# Substitutions in a minibinder against an Hsp90 activator homologue

An asparagine sits on a helix at the target site, in a stretch that mixes hydrophobic and charged side chains. The target is an Activator of Hsp90 ATPase homologue 1/2-like C-terminal domain-containing protein from Actinomycetota.

Target sequence: MDVTQPIRAKVTVPTDPERAFELFTNKMGTWWPVESYSRAVSEFEHEDVEVAELVFQARMGGSILERMTDGRVLPWAEVIAWQPPQRVVLSWRPHSLPEPPTELEVTFAARAGATSVELEHRGWERLSDEFRANLHEIYARGWPFTLRCFAEAGRDVASS

Starting minibinder: EEEREELRRRKRRLYEFFRIRMIFALRFFDDEEVEELRRLYRRLSGGSDDFNFFNFDGFDDDDFEELYDLFQRLYRRKKQ

Folding the sequences together gives this model.
Amino acid sequence: MDVTQPIRAKVTVPTDPERAFELFTNKMGTWWPVESYSRAVSEFEHEDVEVAELVFQARMGGSILERMTDGRVLPWAEVIAWQPPQRVVLSWRPHSLPEPPTELEVTFAARAGATSVELEHRGWERLSDEFRANLHEIYARGWPFTLRCFAEAGRDVASS
Amino acid sequence: EEEREELRRRKRRLYEFFRIRMIFALRFFDDEEVEELRRLYRRLSGGSDDFNFFNFDGFDDDDFEELYDLFQRLYRRKKQ
């Protein structure tokens, strides 16, 4: 795969778009696999810290924030388009690398008693040659795993 | 046999995310520490001196164990 091409991933959840959107955004902390994907695990592995809380400030200009057990609060992303319950776009930079942010678009489309949730991660051409291929590979593998966690949470919500 | 399979699954999950850890390790470690990692990478990869330091194609579980052990030793040394 060309490492400048957008990464796309898709799941279907058996909820309406309003619930799916709320689960993905405001309730992200209930399903995101922080033990696999977080700044504590990747950037601060050498320290004795864990993720204490993941907060999605569900509004235009809001941030996704990782609070660690030592009190540090570190950003992952900022909301740059906010169209609930159909669409959110994030300026995505969950690290301290000297690289510009990428873009993560998530859309929620109603389908006969369910919601199709599609993710597109783009802007790879903005990154330096030093980091582009490795970050692209990380997310190409990581988004399917992460969306499975989301879909599992979506099924749990539907059965409540 | 189930315990052996579970250990392999845990190791695979750990190694799938090793690439992102290397990104941050290279920013954290000094030149001598990076050179230790580079020498080990060259040995395990059959002589590669590729700047794509994170290409782990062909590495087996023992190779990743060696990388992880060096990684942890360097972290411990640096904290002192």
């Amino acid at each position: 795969m060309d490492v400048t091409q957008p990464i796309r991933a898709k799941v279907t959840v058996p909820t309406d778009p309003e619930r799916a959107f709320e689960l993905f955004t405001n309730k992200m902390g209930t399903w995101w696999p922080v033990e696999s994907y977080s700044r504590a695990v990747s950037e601060f592995e050498h320290e004795d810290v864990e993720v204490a809380e993941l907060v999605f400030q569900a509004r235009m200009g809001g941030s996704i924030l990782e609070r660690m057990t030592d009190g540090r609060v570190l950003p992952w992303a900022e909301v740059i388009a906010w169209q609930p319950p159909q669409r959110v776009v994030l300026s995505w930079r969950p690290h301290s690398l000297p690289e510009p942010p990428t873009e993560l678009e998530v859309t929620f489309a109603a389908r006969a008693g369910a919601t199709s949730v599609e993710l597109e991660h783009r802007g790879w051409e903005r990154l330096s040659d030093e980091f582009r291929a490795n970050l692209h590979e990380i997310y190409a593998r990581g988004w399917p795993f992460t969306l499975r966690c989301f879909a599992e949470a979506g099924r749990d919500v539907a059965s409540s | 046999e189930e315990e052996r399979e579970e250990l392999r699954r845990r190791k695979r999950r750990l190694y799938e995310f090793f690439r992102i850890r290397m990104i941050f390790a290279l920013r954290f470690f000094d030149d001598e520490e990076v050179e230790e990692l580079r020498r080990l990478y060259r040995r395990l990869s059959g002589g590669s001196d590729d700047f794509n330091f994170f290409n782990f194609d062909g590495f087996d579980d023992d190779d990743f164990e060696e990388l992880y052990d060096l990684f942890q030793r360097l972290y411990r040394r640096k904290k002192q």

Every structure and outcome here was computed, and nothing was measured. The 80-residue starting design could not be placed confidently on the target. Each step altered the best design so far and was compared with it.

## Step 1: Arg12 to Asp and Ile23 to Leu

Both substitutions fell in the binder's first helix, where neither residue had defined contacts. The variant ranked lower and was dropped. It still lacked a reliable pose, so contacts offered no explanation.

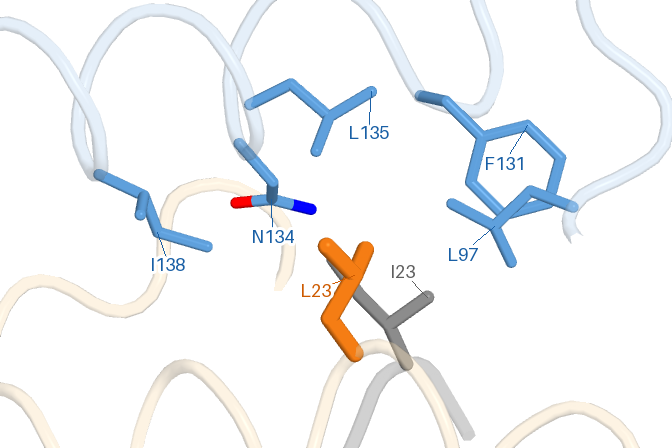
Ile23 to Leu, with the old side chain gray, the new one orange, and target residues including Leu97, Phe131 and Asn134 blue. In every panel, a dashed line is a polar contact in that particular model; a bond that most other predictions lack is treated as absent in the text.

## Step 2: Arg12 to Asp and Phe53 to His

The charge reversal at binder position 12 was paired with a loop substitution at Phe53, which also had no defined contacts. The predicted effect was positive, and both were kept.

A pose emerged in which Asp12 grazed target Arg141, while His53 packed against target Ala133 and hydrogen-bonded to Glu137. Histidine offers a polar ring that phenylalanine lacks, and aspartate may suit a neighboring arginine, but neither substitution was tested alone.

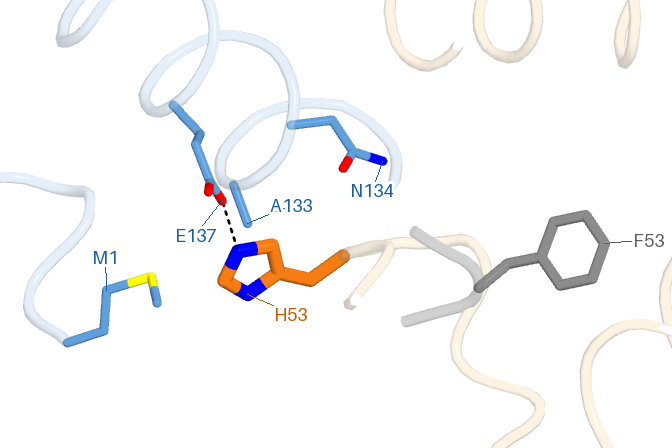
Phe53 to His near target Ala133, Asn134 and Glu137.

## Step 3: Phe51 to Ala

Binder Phe51, in the loop, made a backbone hydrogen bond with target Asn134. With alanine there, the design ranked worse and could no longer be placed reliably. Alanine retains the backbone groups, so the ring may have held the loop in shape.

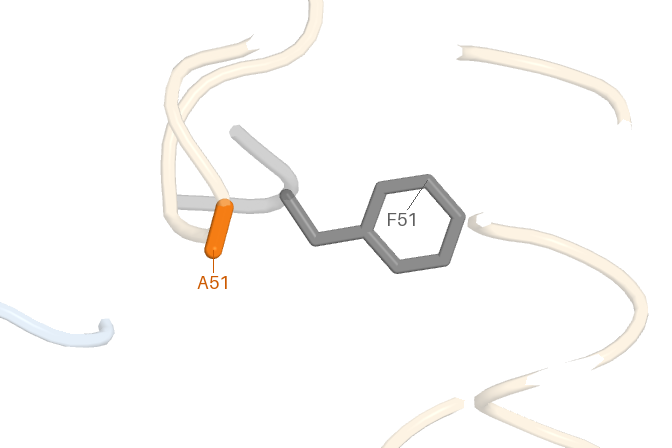
Phe51 to Ala, with no target residue near enough to draw.

## Step 4: Phe17 to Tyr and His53 to Lys

Binder Phe17 brushed target Ser36 and Val41, and His53 engaged target Ala133 and Glu137. The variant ranked far lower, with no dependable pose. Lysine might have complemented Glu137 in charge, but it lacks histidine's flat ring. That loss or tyrosine's added hydroxyl could have been responsible.

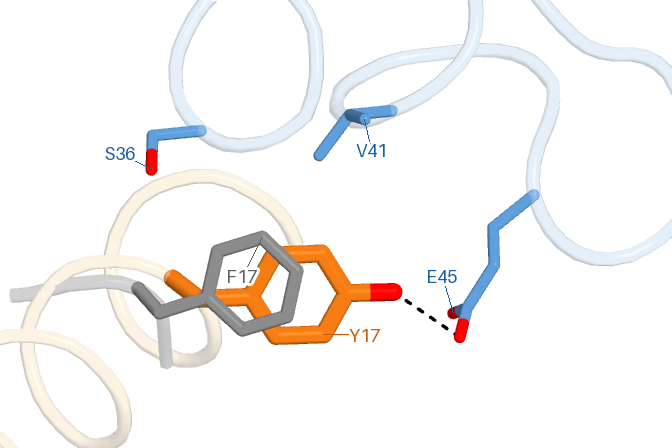
Phe17 to Tyr near target Ser36, Val41 and Glu45.

## Step 5: Phe24 to Leu and Phe54 to Tyr

Binder Phe24 lay against target Ser42, Glu43, His95 and Leu97. Phe54 packed against target Asn134 and made a backbone hydrogen bond with it. The predicted effect was strongly negative, and the pose became uncertain. Leucine may have underfilled one site, or tyrosine crowded the other.

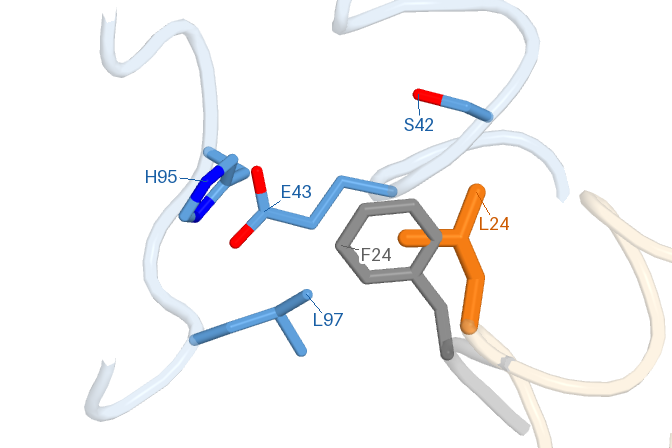
Phe24 to Leu, superimposed on the earlier pose beside target Ser42, Glu43, His95 and Leu97.

## Step 6: Phe24 to Arg and Lys79 to Tyr

Binder Phe24 had the same four neighbors, while Lys79 rested on target His46 and hydrogen-bonded to its backbone. This pair ranked much worse and gave no reliable placement. A charged arginine may have been a poor replacement for a packed ring, although the lysine's contacts could also have mattered.

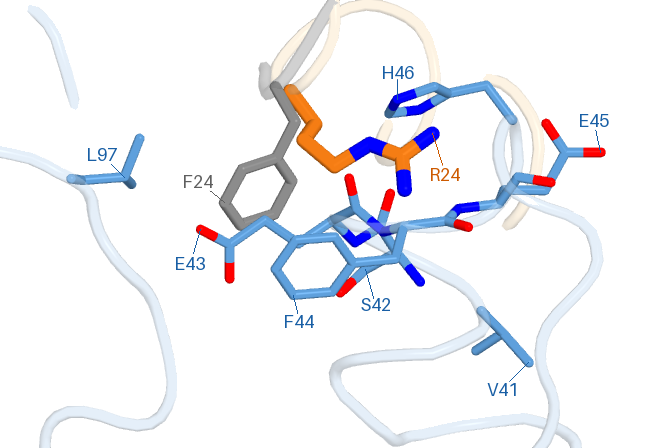
Phe24 to Arg, superimposed on the earlier pose near target Ser42, Glu43, His46 and Leu97.

## Step 7: Ile20 to Met

In the binder's first helix, Ile20 packed against target Tyr37, Ser42 and Ile138. Methionine ranked far higher and was carried forward.

Met20 kept Ser42 and Ile138 but not Tyr37. Binder Arg21 gained a hydrogen bond to the backbone of target Val41, and His53 now packed against target Glu137, though binder Arg19 came close to the like-charged target Arg141. The flexible, unbranched methionine probably let the helix settle more comfortably.

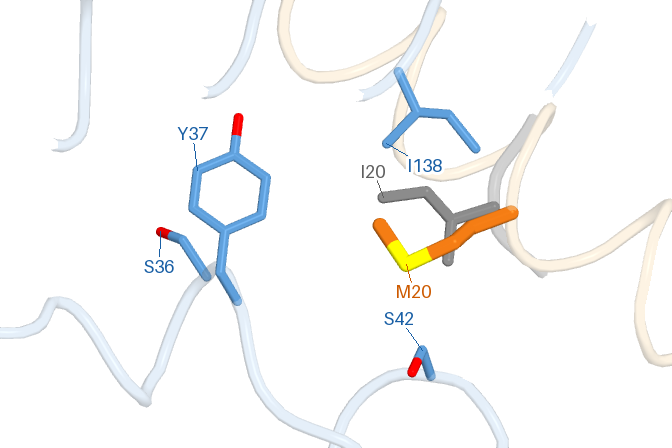
Ile20 to Met among target Ser36, Tyr37, Ser42 and Ile138.

## Step 8: Phe54 to Tyr and Lys79 to Gln

Binder Phe54 still engaged target Asn134, whereas Lys79 now only skimmed target His46. The variant ranked far worse and lost its defined pose. Given the lysine's slight contact, the tyrosine hydroxyl seemed the likelier cause, but this was not isolated.

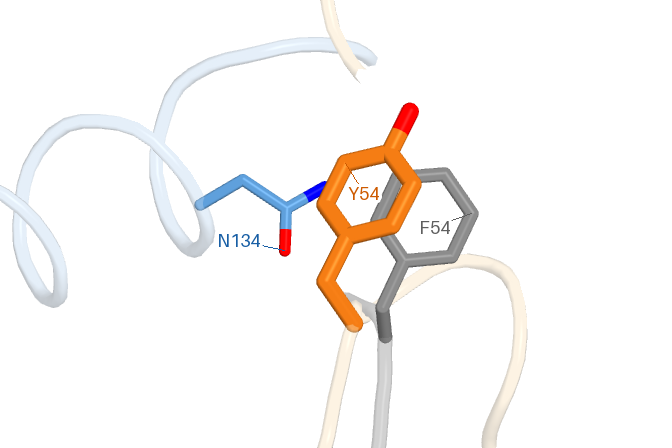
Phe54 to Tyr beside target Asn134.

## Step 9: Phe17 to Val

By this point binder Phe17 made only glancing contact with target Glu45. The ranking was essentially unchanged, and phenylalanine stayed.

Val17 packed against target Ser36. Gains elsewhere, including a salt bridge from binder Arg19 to target Glu137, came with losses, including binder Phe24's contact with target Ser42. The ring at position 17 appeared dispensable.

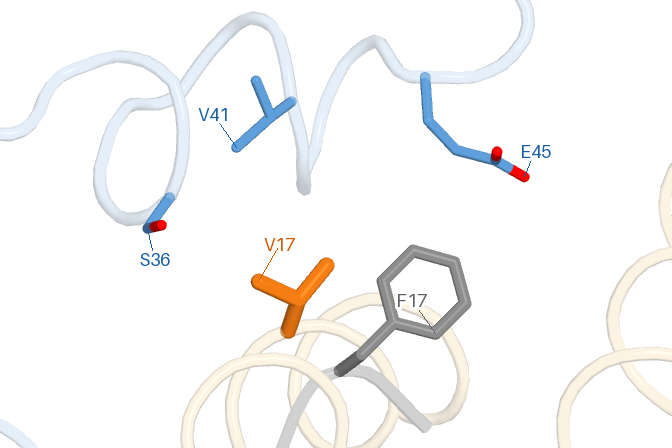
Phe17 to Val near target Ser36, Val41 and Glu45.

## Step 10: Asp12 to Pro and Arg27 to Lys

Binder Asp12 lightly touched target Arg141, and Arg27 lay against target Pro98 and Phe131. The predicted effect was negative, so neither substitution was kept.

Pro12 had no lasting target contact, Lys27 hydrogen-bonded to the backbone of target Ser96, and binder Tyr75 lost its hydrogen bond to target Glu45. Proline lacks the amide hydrogen a helix relies on, making it the more plausible cause.

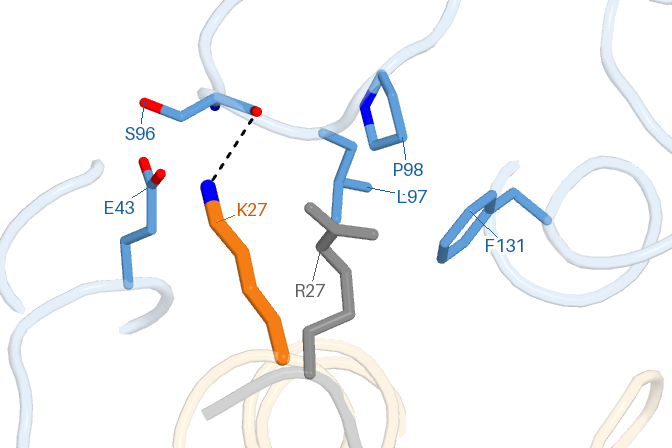
Arg27 to Lys near target Ser96, Leu97, Pro98 and Phe131.

## Step 11: Ala25 to Gly

Binder Ala25, in the first helix, had no persistent contact with the target. Glycine ranked about the same and was not adopted. It made no steady contact either, and its weaker helix preference apparently cost little.

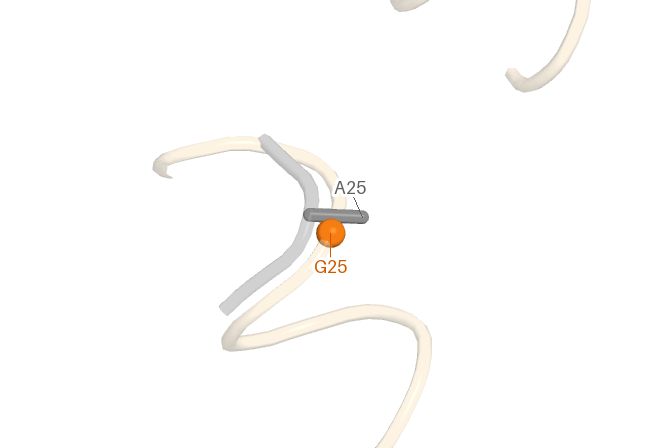
Ala25 to Gly, with no target residue within drawing range.

## Step 12: Phe54 to Ala

This substitution removed the binder ring that rested on target Asn134 beside a backbone hydrogen bond. The design ranked much lower and had no trustworthy pose. The side chain itself therefore mattered, probably by supplying packing and positioning the loop backbone.

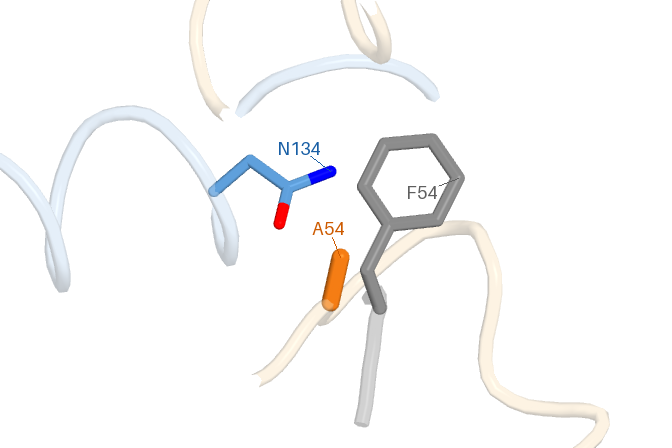
Phe54 to Ala beside target Asn134.

## Step 13: Ile23 to Leu, Ser48 to Lys and Lys79 to Gln

Binder Ile23 packed against target Leu97, Phe131 and Asn134. Ser48, in the loop, had no steady partner, and Lys79 grazed target His46. Together the substitutions had a large negative predicted effect, leaving the pose unresolved. Leucine's different branching may have fitted the hydrophobic patch poorly, but the other two could not be excluded.

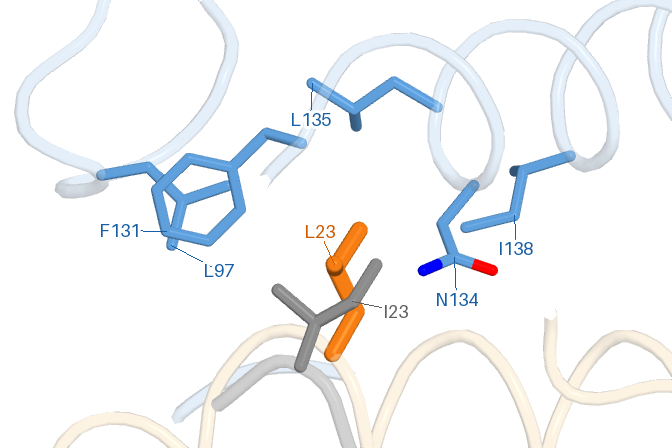
Ile23 to Leu near target Leu97, Phe131, Asn134, Leu135 and Ile138.

## Step 14: Phe24 to Leu and Asn52 to Asp

Binder Phe24 contacted target Ser42, Glu43, His95 and Leu97. Asn52 packed against target Asp129 and Glu130 and made a backbone hydrogen bond with Asn134. The pair ranked far lower, without a reliable pose. Lost aromatic packing and repulsion from the two target acids were both possible reasons.

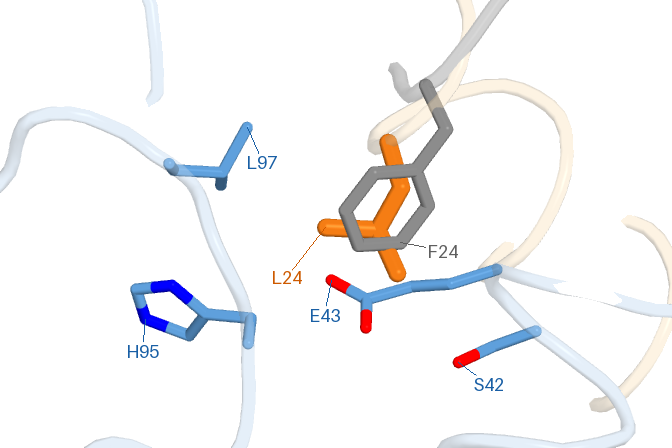
Phe24 to Leu beside target Ser42, Glu43, His95 and Leu97.

## Step 15: Phe17 to Trp

A larger ring replaced binder Phe17, which had only brushed target Glu45. Tryptophan ranked far worse.

It packed against target Val41, while binder Tyr75 lost its hydrogen bond to target Glu45. Since valine had been tolerated, the extra bulk may have disturbed this edge of the interface.

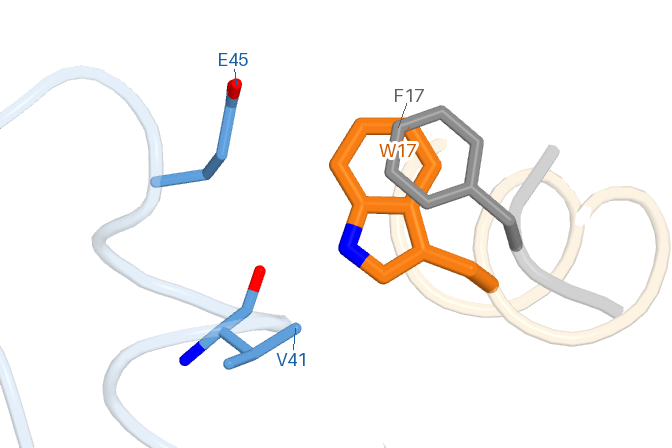
Phe17 to Trp near target Val41 and Glu45.

## Step 16: Asn52 to Asp

Binder Asn52, next to target Asp129, Glu130 and Asn134, was now changed alone. The predicted effect was sharply negative, and no confident placement remained.

Aspartate is almost the same size as asparagine, so its negative charge beside two acids was the likely problem. This substitution could have accounted for step 14 by itself.

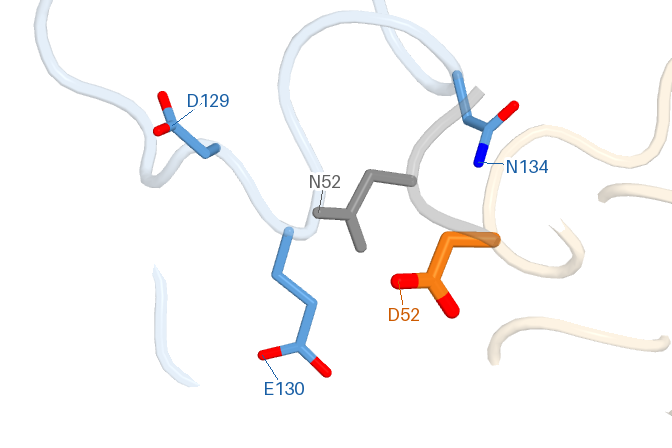
Asn52 to Asp, superimposed on the earlier pose near target Asp129, Glu130 and Asn134.

## Step 17: Phe17 to His, Arg19 to Ala and Arg27 to Lys

Binder Phe17 grazed target Glu45, and Arg27 packed against target Pro98 and Phe131. Arg19 hydrogen-bonded to target Asn134 and packed against it, Glu137 and Ile138, but lay near the positive Arg141. The combination ranked better and became the best design so far.

His17 had no steady contact, Ala19 packed against target Ile138, and Lys27 kept Phe131. Binder Asp57 gained a salt bridge to target Arg141, Arg13 a hydrogen bond to target Ser36, and Glu16 packing against target Tyr37. Binder Arg21 and His53 lost their packing against target Glu45 and Glu137, respectively. Removing Arg19 may have relieved repulsion and opened Arg141 to an acidic partner, although none of the three substitutions was isolated.

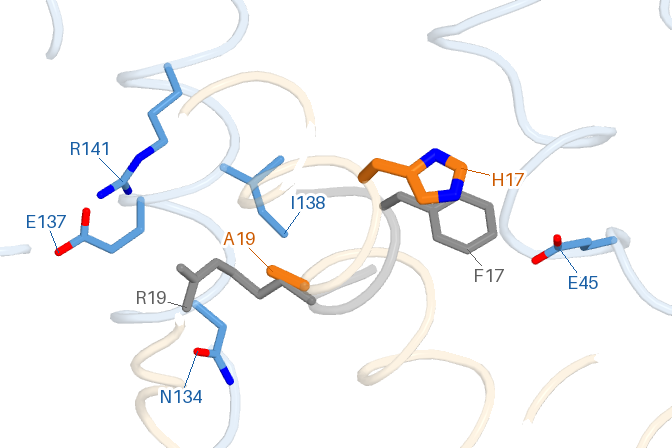
Arg19 to Ala and Phe17 to His near target Glu45, Asn134, Glu137, Ile138 and Arg141.

## Step 18: Phe24 to Val

Binder Phe24, still against target Ser42, Glu43, His95 and Leu97, was changed alone. The variant ranked much worse.

Valine reached only Glu43. Binder Lys27 traded target Phe131 for the backbone of Ser96, and binder Arg13 and Tyr75 lost their hydrogen bonds to target Ser36 and Glu45. A broad ring seemed necessary to span this site, consistent with the earlier leucine and arginine variants.

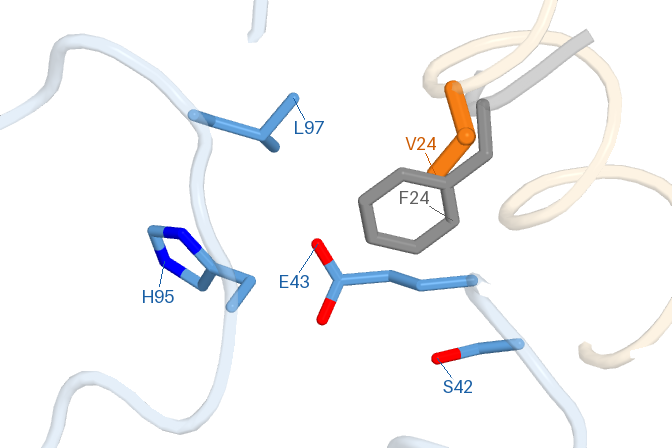
Phe24 to Val beside target Ser42, Glu43, His95 and Leu97.

## Step 19: Arg9 to Tyr, Ile23 to Val and Tyr75 to Glu

Binder Arg9 sat near the like-charged target Arg148, and Ile23 packed against target Leu97, Phe131, Asn134 and Leu135. Tyr75, in the third helix, lay against target Glu45 and His46 and hydrogen-bonded to Glu45. The design ranked lower and was set aside.

Tyr9 packed against target Phe145 and Arg148, and binder Glu6 gained a salt bridge to Arg148. However, Val23 no longer reached Leu135, Glu75 kept only His46, and binder Arg21 lost its bond to the backbone of target Val41. Those losses, with a new acid near Glu45, may have outweighed the gains.

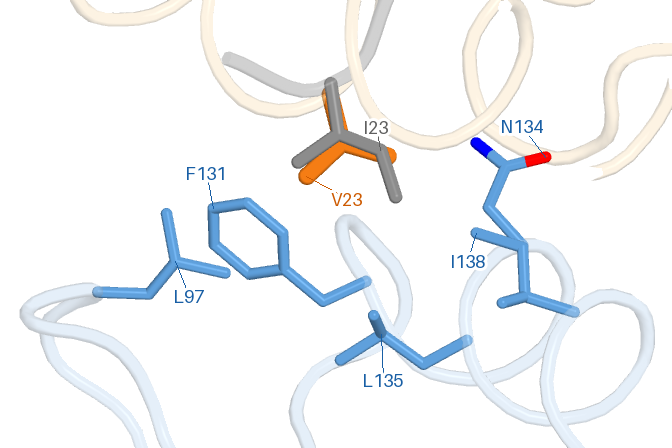
Ile23 to Val near target Leu97, Phe131, Asn134, Leu135 and Ile138.

## The resulting design

The best design overall came from step 17. It ranked far higher than the start and had a confidently predicted interface. It carried Arg12 to Asp, Phe17 to His, Arg19 to Ala, Ile20 to Met, Arg27 to Lys and Phe53 to His.

Final sequence: EEEREELRRRKDRLYEHFAMRMIFALKFFDDEEVEELRRLYRRLSGGSDDFNHFNFDGFDDDDFEELYDLFQRLYRRKKQ

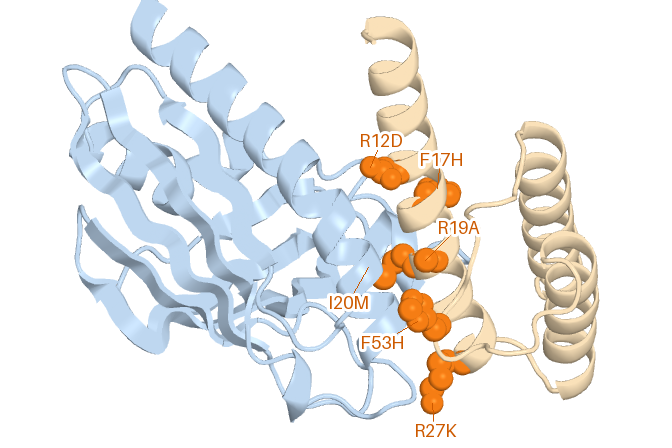
The final complex, with the target pale blue, the binder pale orange and side chains differing from the start as orange spheres.

## What this target wants from a binder

The predictions favored a helix with closely fitted hydrophobic side chains: Met20 on target Ile138, Ile23 on target Leu97, Phe131 and Leu135, and Phe24 spanning target Ser42, Glu43, His95 and Leu97. Single substitutions supported Met20 and Phe24, while the evidence for Ile23 came only from combinations.

They also favored a loop whose Phe51, Asn52 and Phe54 made backbone hydrogen bonds with target Asn134. Both rings appeared necessary, as did avoiding an acid at position 52, while His53 supplied a polar partner for target Glu137.

Around this core, the modelled interface matched charges. Binder Asp12 and Asp57 paired with target Arg141, with a small Ala19 nearby. Binder Arg21 and Tyr75 engaged target Glu45, and Lys79 paired with target Asp48.

The predictions argued against shrinking the rings at binder positions 24, 51 and 54, placing tryptophan at 17, or bringing negative charge to target Asp129 and Glu130. More tentatively, they disfavored proline in the first helix and positive charge beside target Arg141.